# A nanobody against a DUF6314 protein from Pseudonocardia thermophila

The surface this nanobody covered was a stretch of β-strands and a neighbouring loop, a mixture of exposed backbone, hydrophobic side chains and charges. The target was a DUF6314 domain-containing protein from Pseudonocardia thermophila, possibly just one domain of it. All structures and binding outcomes here came from computation, not measurement.

Target sequence: MLSMAAEVSHAARRAFAGLAGDWHLTRTFEPGIGTFTGTATFSPVADDVLHYREEGELQLTDGHRGQAWREYDYRLVGDEIHICFAGTANAGKLLHRLRPGDGATTDVHLCVADTYTGHYDLSALPDRFVVEMDVHGPKKAYSSRTVFTR

Starting nanobody: DVQLVESGGGLVNPGGSLRLSCAASGRTSSIAAMGWFRQAPGKEREFVVAITWGGGTYDAVSLEGRFTISRDNAKNTVYLQINSLRPEDTAVYYCASMRKVPLNYQFEEEDFDYWGQGTLVTVSS

Predicted structure:
Amino acid sequence: MLSMAAEVSHAARRAFAGLAGDWHLTRTFEPGIGTFTGTATFSPVADDVLHYREEGELQLTDGHRGQAWREYDYRLVGDEIHICFAGTANAGKLLHRLRPGDGATTDVHLCVADTYTGHYDLSALPDRFVVEMDVHGPKKAYSSRTVFTR
Amino acid sequence: DVQLVESGGGLVNPGGSLRLSCAASGRTSSIAAMGWFRQAPGKEREFVVAITWGGGTYDAVSLEGRFTISRDNAKNTVYLQINSLRPEDTAVYYCASMRKVPLNYQFEEEDFDYWGQGTLVTVSS
């Protein structure tokens, strides 16, 4: 019989494994800002690290269109998945911690004057997951909802 | 391929202002963002400001808002307005462009595809 701690650790490992591979995504930005459609890949770079890269087209309601990308590193840490910034300037800095054993996860990241609140619903892995982000700061306020499918 | 040419550098007094220009040519329709970096003597090249073709501007927090980027789409030109110049602003200023915008808006040197030759700004003491 698995302990509570072992069950939570297994949930994180299952979610981590379930994220790996290729995804399609559609992101909507509110209020009325635009959409992003594209692909994302979680590539194993270590036993406990998936490198996340999304690429696609941003389409704004004012008519602007363009290619865009974003990268993170997802790290399996005990019963959590840590989403960390990639790149040289902010490499390894934590964005959000996910606890898949608790079901859907909400976490908050503070970046200087901005607040990034993320809600992660991993309950339909490995086929689908949803990320909602709420961003507030002195010069920005928006939310987004991203649906990943495959 | 994109070519970038900076101009407007020179010698200025502390407290003064200067406007740098960067004209883009070649495959300019592929440009998704342009920005400015600078390299002081003996230092690593550092990010200053960027502008995306969506119009958003992003500056390095350490520069305290003294550096403003603007764009003239009709001329494929971006400008860097530098106000309240200080001796530590002495550097070679480089224009750079990229084909894809980072959605986290963290503008890393490695992500820029094309670079100008640089223009020297000297702030006398």

Numbering runs sequentially along each chain rather than by an antibody scheme. In the starting model, binder CDR3 residues K100 to L103 lay along the target strand carrying Q67 and W69, while binder Q106 and E108 reached the target loop at N90 and T88. Each candidate was made from the best design so far, called the parent, and compared with it. All swaps were in the binder.

## CDR3 along the target's W69 strand

The first candidate combined G54R in CDR2 with P102L and E108D in CDR3. G54 had no steady contact, P102 rested on target W69, and E108 hydrogen-bonded to target T88. It ranked far worse, and no reliable pose emerged. Losing proline's rigidity or shortening the acid's reach could each have mattered, but the swaps were not separated.

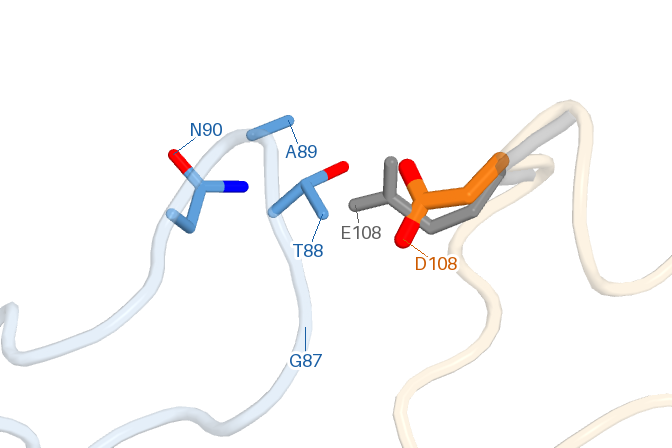
E108D overlaid on the parent's pose near target G87, T88, A89 and N90, with the old side chain gray, the new one orange and target residues blue. Each close-up shows one of several predicted models, with close polar atoms joined by dashes; a bond that most other predictions lack is treated as absent in the text.

Next came K100R, N104E and E110I. K100 packed against target E55 and Q67, formed a salt bridge with E55 and made a backbone hydrogen bond to W69, though it lay near the like-charged target R53. N104 grazed target R70 and E71, and E110 had no steady partner. Predicted affinity was far lower, with the binder's placement uncertain. Arginine preserved the charge at 100, so charge there was apparently not enough to withstand this combination.

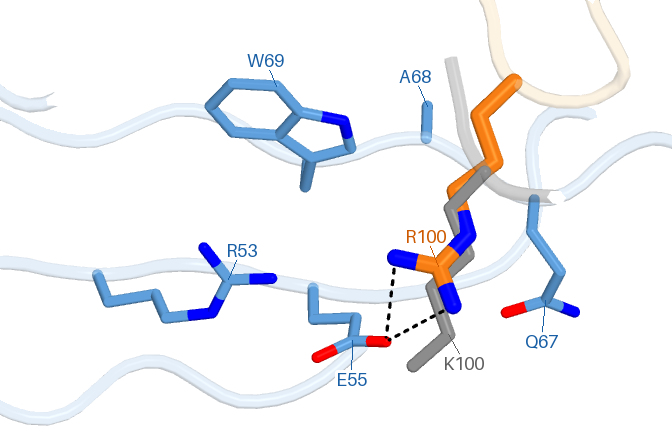
K100R beside target R53, E55, Q67 and W69.

L103H, N104S and D111E followed. L103 packed among target F36, A68, W69 and R70 and paired its backbone with W69. N104 only brushed the target, and D111 lay against W69. The set was predicted to impair binding severely and gave no dependable pose. A polar histidine in leucine's largely hydrophobic site was a plausible cause, though not an isolated one.

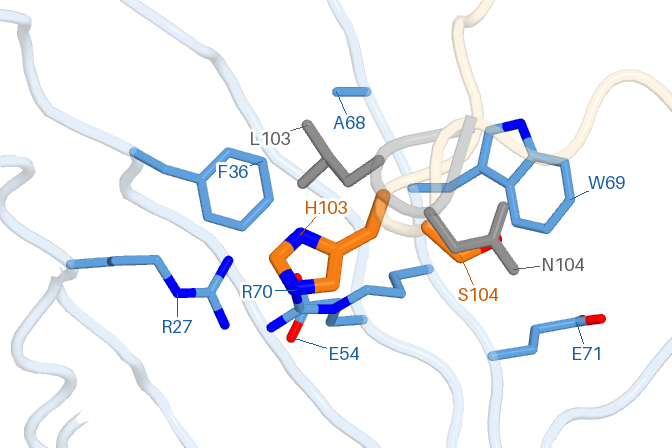
L103H and N104S overlaid on the parent's pose near target F36, A68, W69, R70 and E71.

K100E, alone, reversed the charge of the lysine that paired with target E55. This candidate ranked worse. It adopted a different pose, with E100 against target F85 and C111 and salt-bridged to target K93. Repulsion from E55 may have disfavoured the original arrangement.

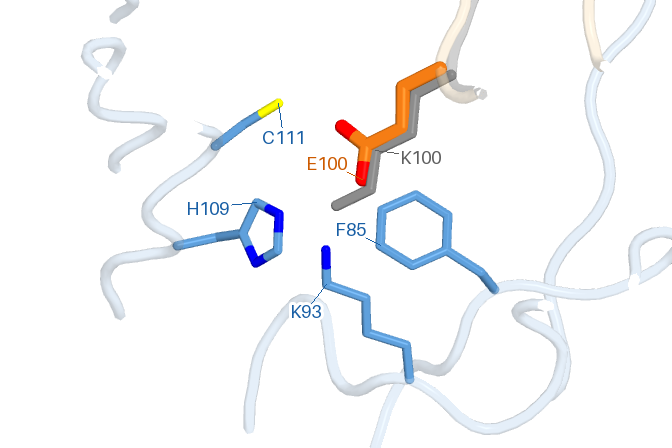
K100E with the parent overlaid, among target F85, K93, H109 and C111.

Another candidate carried R99K, V101I and Y105G. R99 skimmed target Q67, V101 made backbone hydrogen bonds with Q67 and W69, and Y105 had no steady contact. Predicted affinity was higher, and this became the parent. K99, I101 and G105 behaved much like their predecessors, while binder Q106 gained packing on target F85. Isoleucine kept the β-branched shape that suits strand pairing, but the contacts did not single out a responsible swap.

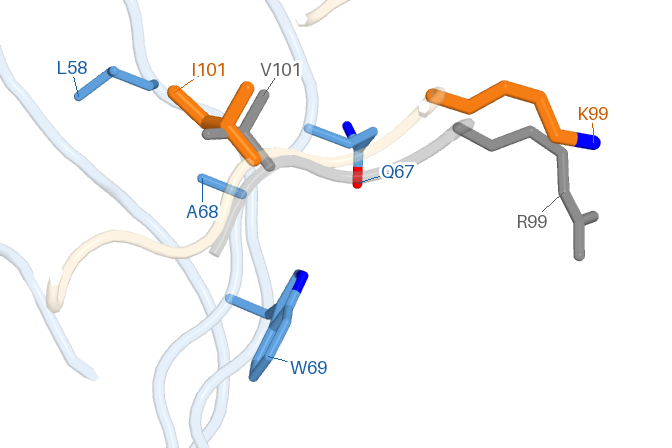
V101I and R99K near target L58, Q67, A68 and W69.

W53E in CDR2 was then joined with N104P and D111E. In this parent, W53 covered target L58, L60, H64, R65 and G66, N104 packed on target R70, and D111 on W69. The candidate ranked far worse and could not be placed with confidence. A charge on that partly hydrophobic patch may have been costly, as may a proline constraining CDR3.

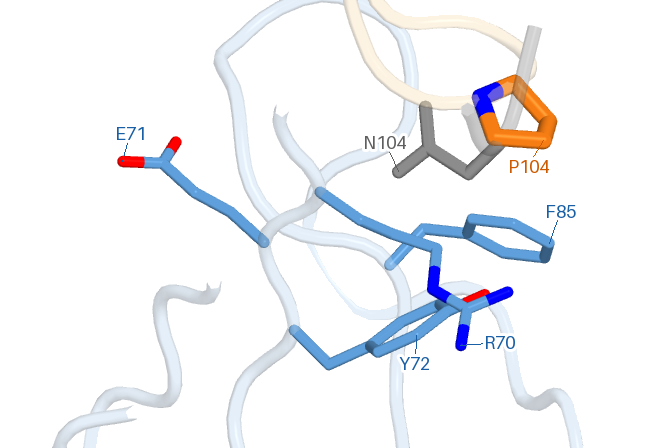
N104P overlaid on the parent's pose near target R70, E71, Y72 and F85.

I101P, N104Y and E108K altered the backbone pairing with target Q67 and W69, the packing on R70 and the hydrogen bond to T88, respectively. They were predicted to impair binding greatly, leaving no trustworthy pose. Proline lacks the amide hydrogen used in strand pairing, which made I101P a likely contributor.

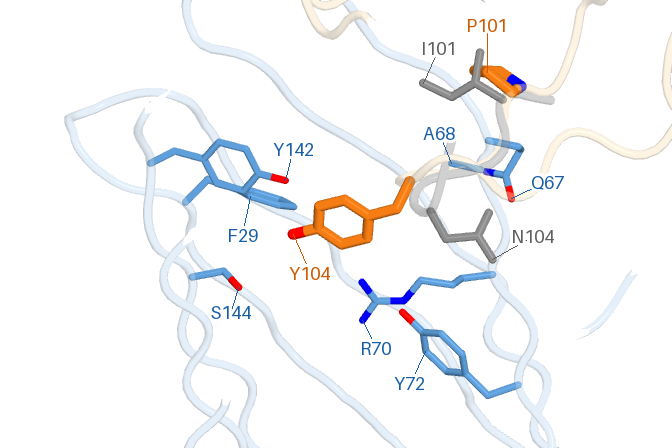
N104Y and I101P with target Q67, A68, R70 and Y72.

K100W was tried by itself, replacing a lysine that bridged to target E55 and lay against Q67 and W69. Predicted affinity fell sharply, and no convincing pose was found. The rigid, uncharged indole probably fitted poorly where a slender, flexible chain had been.

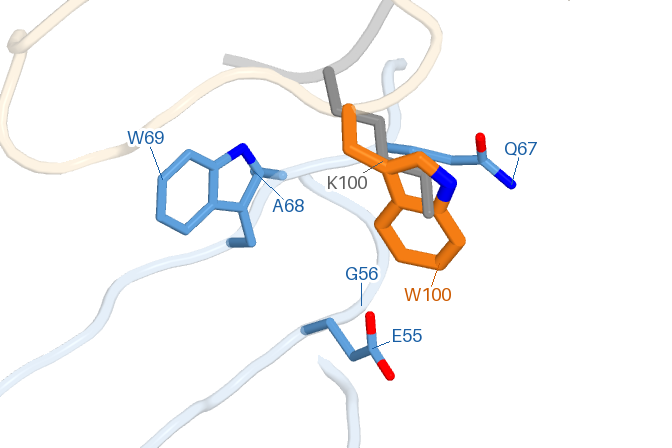
K100W among target E55, Q67, A68 and W69.

## CDR2 and the target's L58–G66 patch

W53S replaced the tryptophan spanning target L58, L60 and H64 to G66 with a small polar residue. It ranked worse. S53 made only a hydrogen bond to H64, and binder Q106 traded its packing on target F85 for a hydrogen bond to N90. The polar contact seemingly could not repay the lost hydrophobic cover.

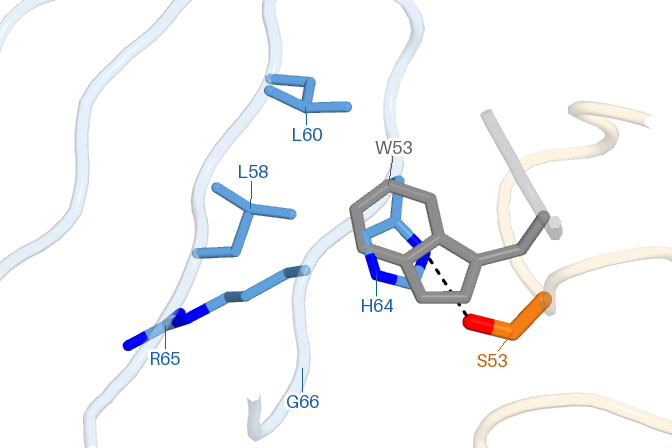
W53S facing target L58, L60, H64, R65 and G66.

W53Y came with T57L and E108T. W53 covered the same patch, T57 had no steady contact, and E108 hydrogen-bonded to target T88. Predicted affinity was lower. Y53 packed only on target H64, and neither L57 nor T108 held a contact. Binder Q106 also left target F85, and D111 left W69. Tyrosine's hydroxyl may have suited the patch poorly, but losing the T88 bond could equally have explained the result.

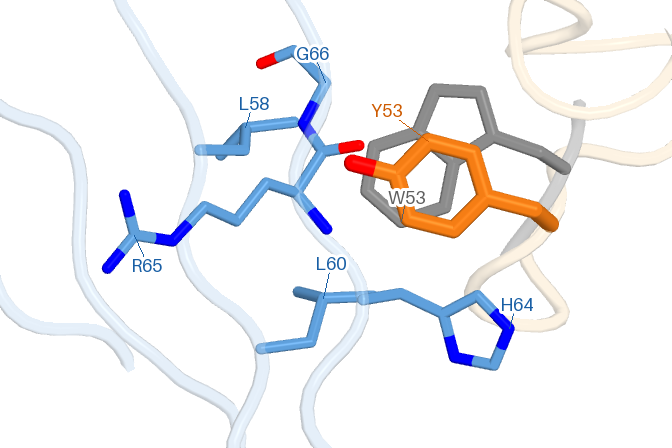
W53Y next to target L58, L60, H64, R65 and G66.

W53F, a single swap, put a smaller aromatic ring where tryptophan lay on that patch. It was predicted to improve binding and was carried forward. F53 retained all of tryptophan's partners, although binder Q106 lost its packing on target F85. A compact, wholly nonpolar ring may have sat more comfortably against the target's leucines.

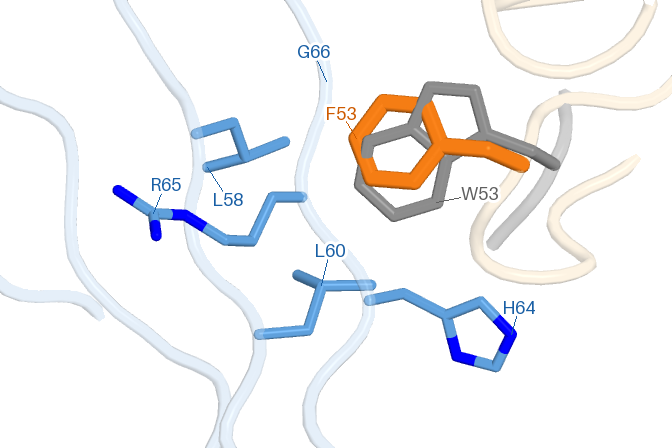
W53F against target L58, L60, H64, R65 and G66.

The following candidate combined F53W, D59R and P102A. F53 covered the patch, D59 just reached target K139, and P102 sat on target W69. It ranked far worse, without a credible pose. Tryptophan had bound in earlier models, so suspicion fell more on placing arginine near K139 or loosening CDR3 by removing its proline.

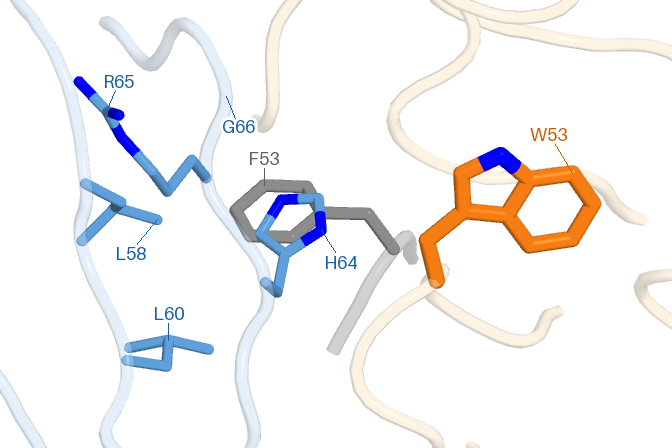
F53W with target L58, L60, H64, R65 and G66.

## The target's W69 strand and its flanks

K100Y alone replaced the lysine that still bridged to target E55, packed on Q67 and bonded through its backbone to W69. The swap was predicted to impair binding heavily, and the pose was unresolved. As with tryptophan, a bulky neutral ring appeared ill suited to this position.

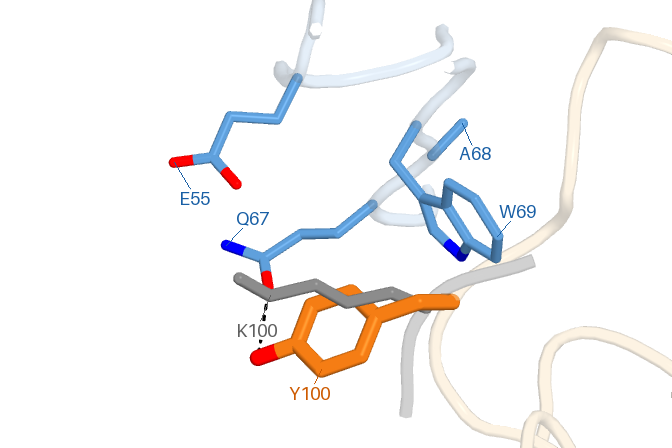
K100Y near target E55, Q67, A68 and W69.

F53Y, G54R and L103N were tested together. F53 lay on the target's L58–G66 patch, G54 grazed target L60, and L103 occupied the site beside target F36 and A68. Predicted affinity was much lower, and no firm placement resulted. Adding polarity at both hydrophobic contacts was a reasonable explanation, although G54R had also appeared in an earlier candidate that ranked far worse.

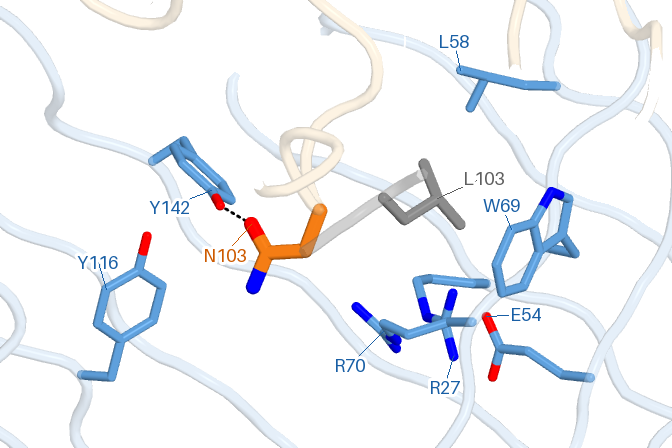
L103N with target R27, E54, L58, W69 and R70.

A32G in CDR1, Y58D in CDR2 and D111H in CDR3 formed another candidate. Binder A32 lightly contacted target Q67, binder Y58 had no steady partner, and D111 packed on target W69. This one ranked better and became the parent. G32 and D58 made no steady contacts, while H111 stayed on W69. Binder N104 gained a hydrogen bond to the backbone of target E71, and Q106 gained packing on W69. Histidine's ring may have suited the indole better than a carboxylate did, though no swap could be credited alone.

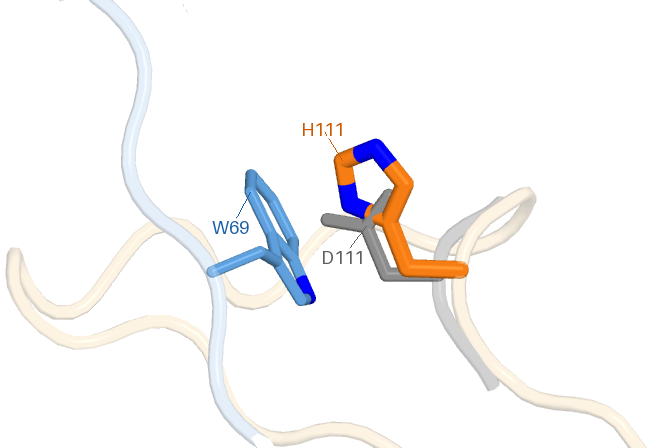
D111H beside target W69.

K100M, L103F and E108Q were applied to that parent. Its K100 packed on target Q67 and bonded through its backbone to W69, now without the E55 salt bridge. L103 filled its usual site, and E108 packed on target G87 and T88, hydrogen-bonding to T88 and to the backbone of T88 and A89. The candidate ranked far worse.

M100 packed on target E55, Q67 and W69. F103 kept the backbone pairing and reached target F29 and L58, but stopped packing on W69. Q108 retained only a hydrogen bond to T88, and the contacts just gained by binder N104 and Q106 disappeared. The larger ring may have shifted CDR3, while a neutral amide probably held the loop's backbone less well than a carboxylate.

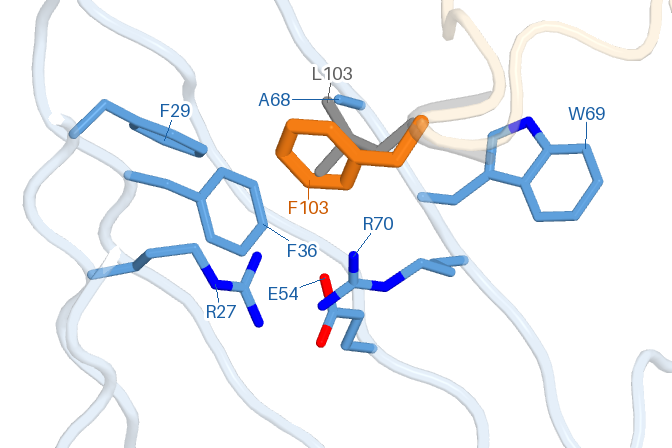
L103F among target F29, F36, A68, W69 and R70.

## What the target's surface asks of a binder

The best design overall carried A32G, W53F, Y58D, R99K, V101I, Y105G and D111H. It ranked far better than the start, and its interface was predicted with confidence.

Final nanobody: DVQLVESGGGLVNPGGSLRLSCAASGRTSSIGAMGWFRQAPGKEREFVVAITFGGGTDDAVSLEGRFTISRDNAKNTVYLQINSLRPEDTAVYYCASMKKIPLNGQFEEEHFDYWGQGTLVTVSS

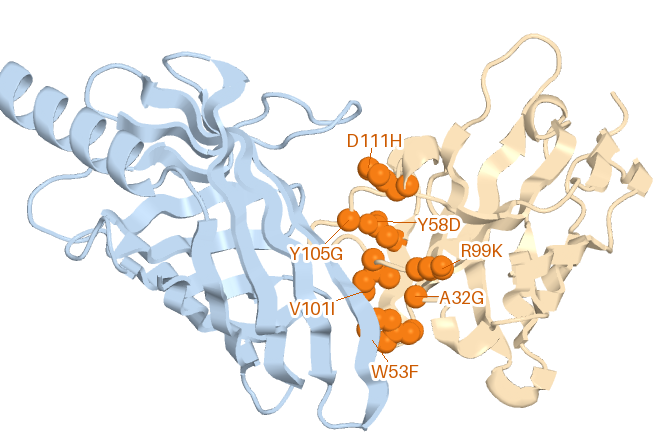
The final complex, with the target pale blue, the binder pale orange and side chains that differ from the start as orange spheres.

The predictions favoured a CDR3 that paired like a strand with target Q67 and W69 through binder I101 and L103. Target W69 was the hub, also contacted by binder P102, Q106 and H111. Toward one side, binder N104 and Q106 hydrogen-bonded to target E71, and E108 held the target's G87–A89 loop. Toward the other, binder position 53 did best with a nonpolar aromatic ring on the L58–G66 patch, with phenylalanine ahead of tryptophan and serine behind it.

Lysine was preferred at binder position 100, where glutamate and aromatic rings each ranked worse as single swaps, even though the final model lacked the E55 salt bridge. The predictions also favoured keeping proline at 102, leucine at 103 and glutamate at 108, and avoiding proline at 101 or polar side chains at 103. That advice was less certain, because those positions were only ever changed alongside others.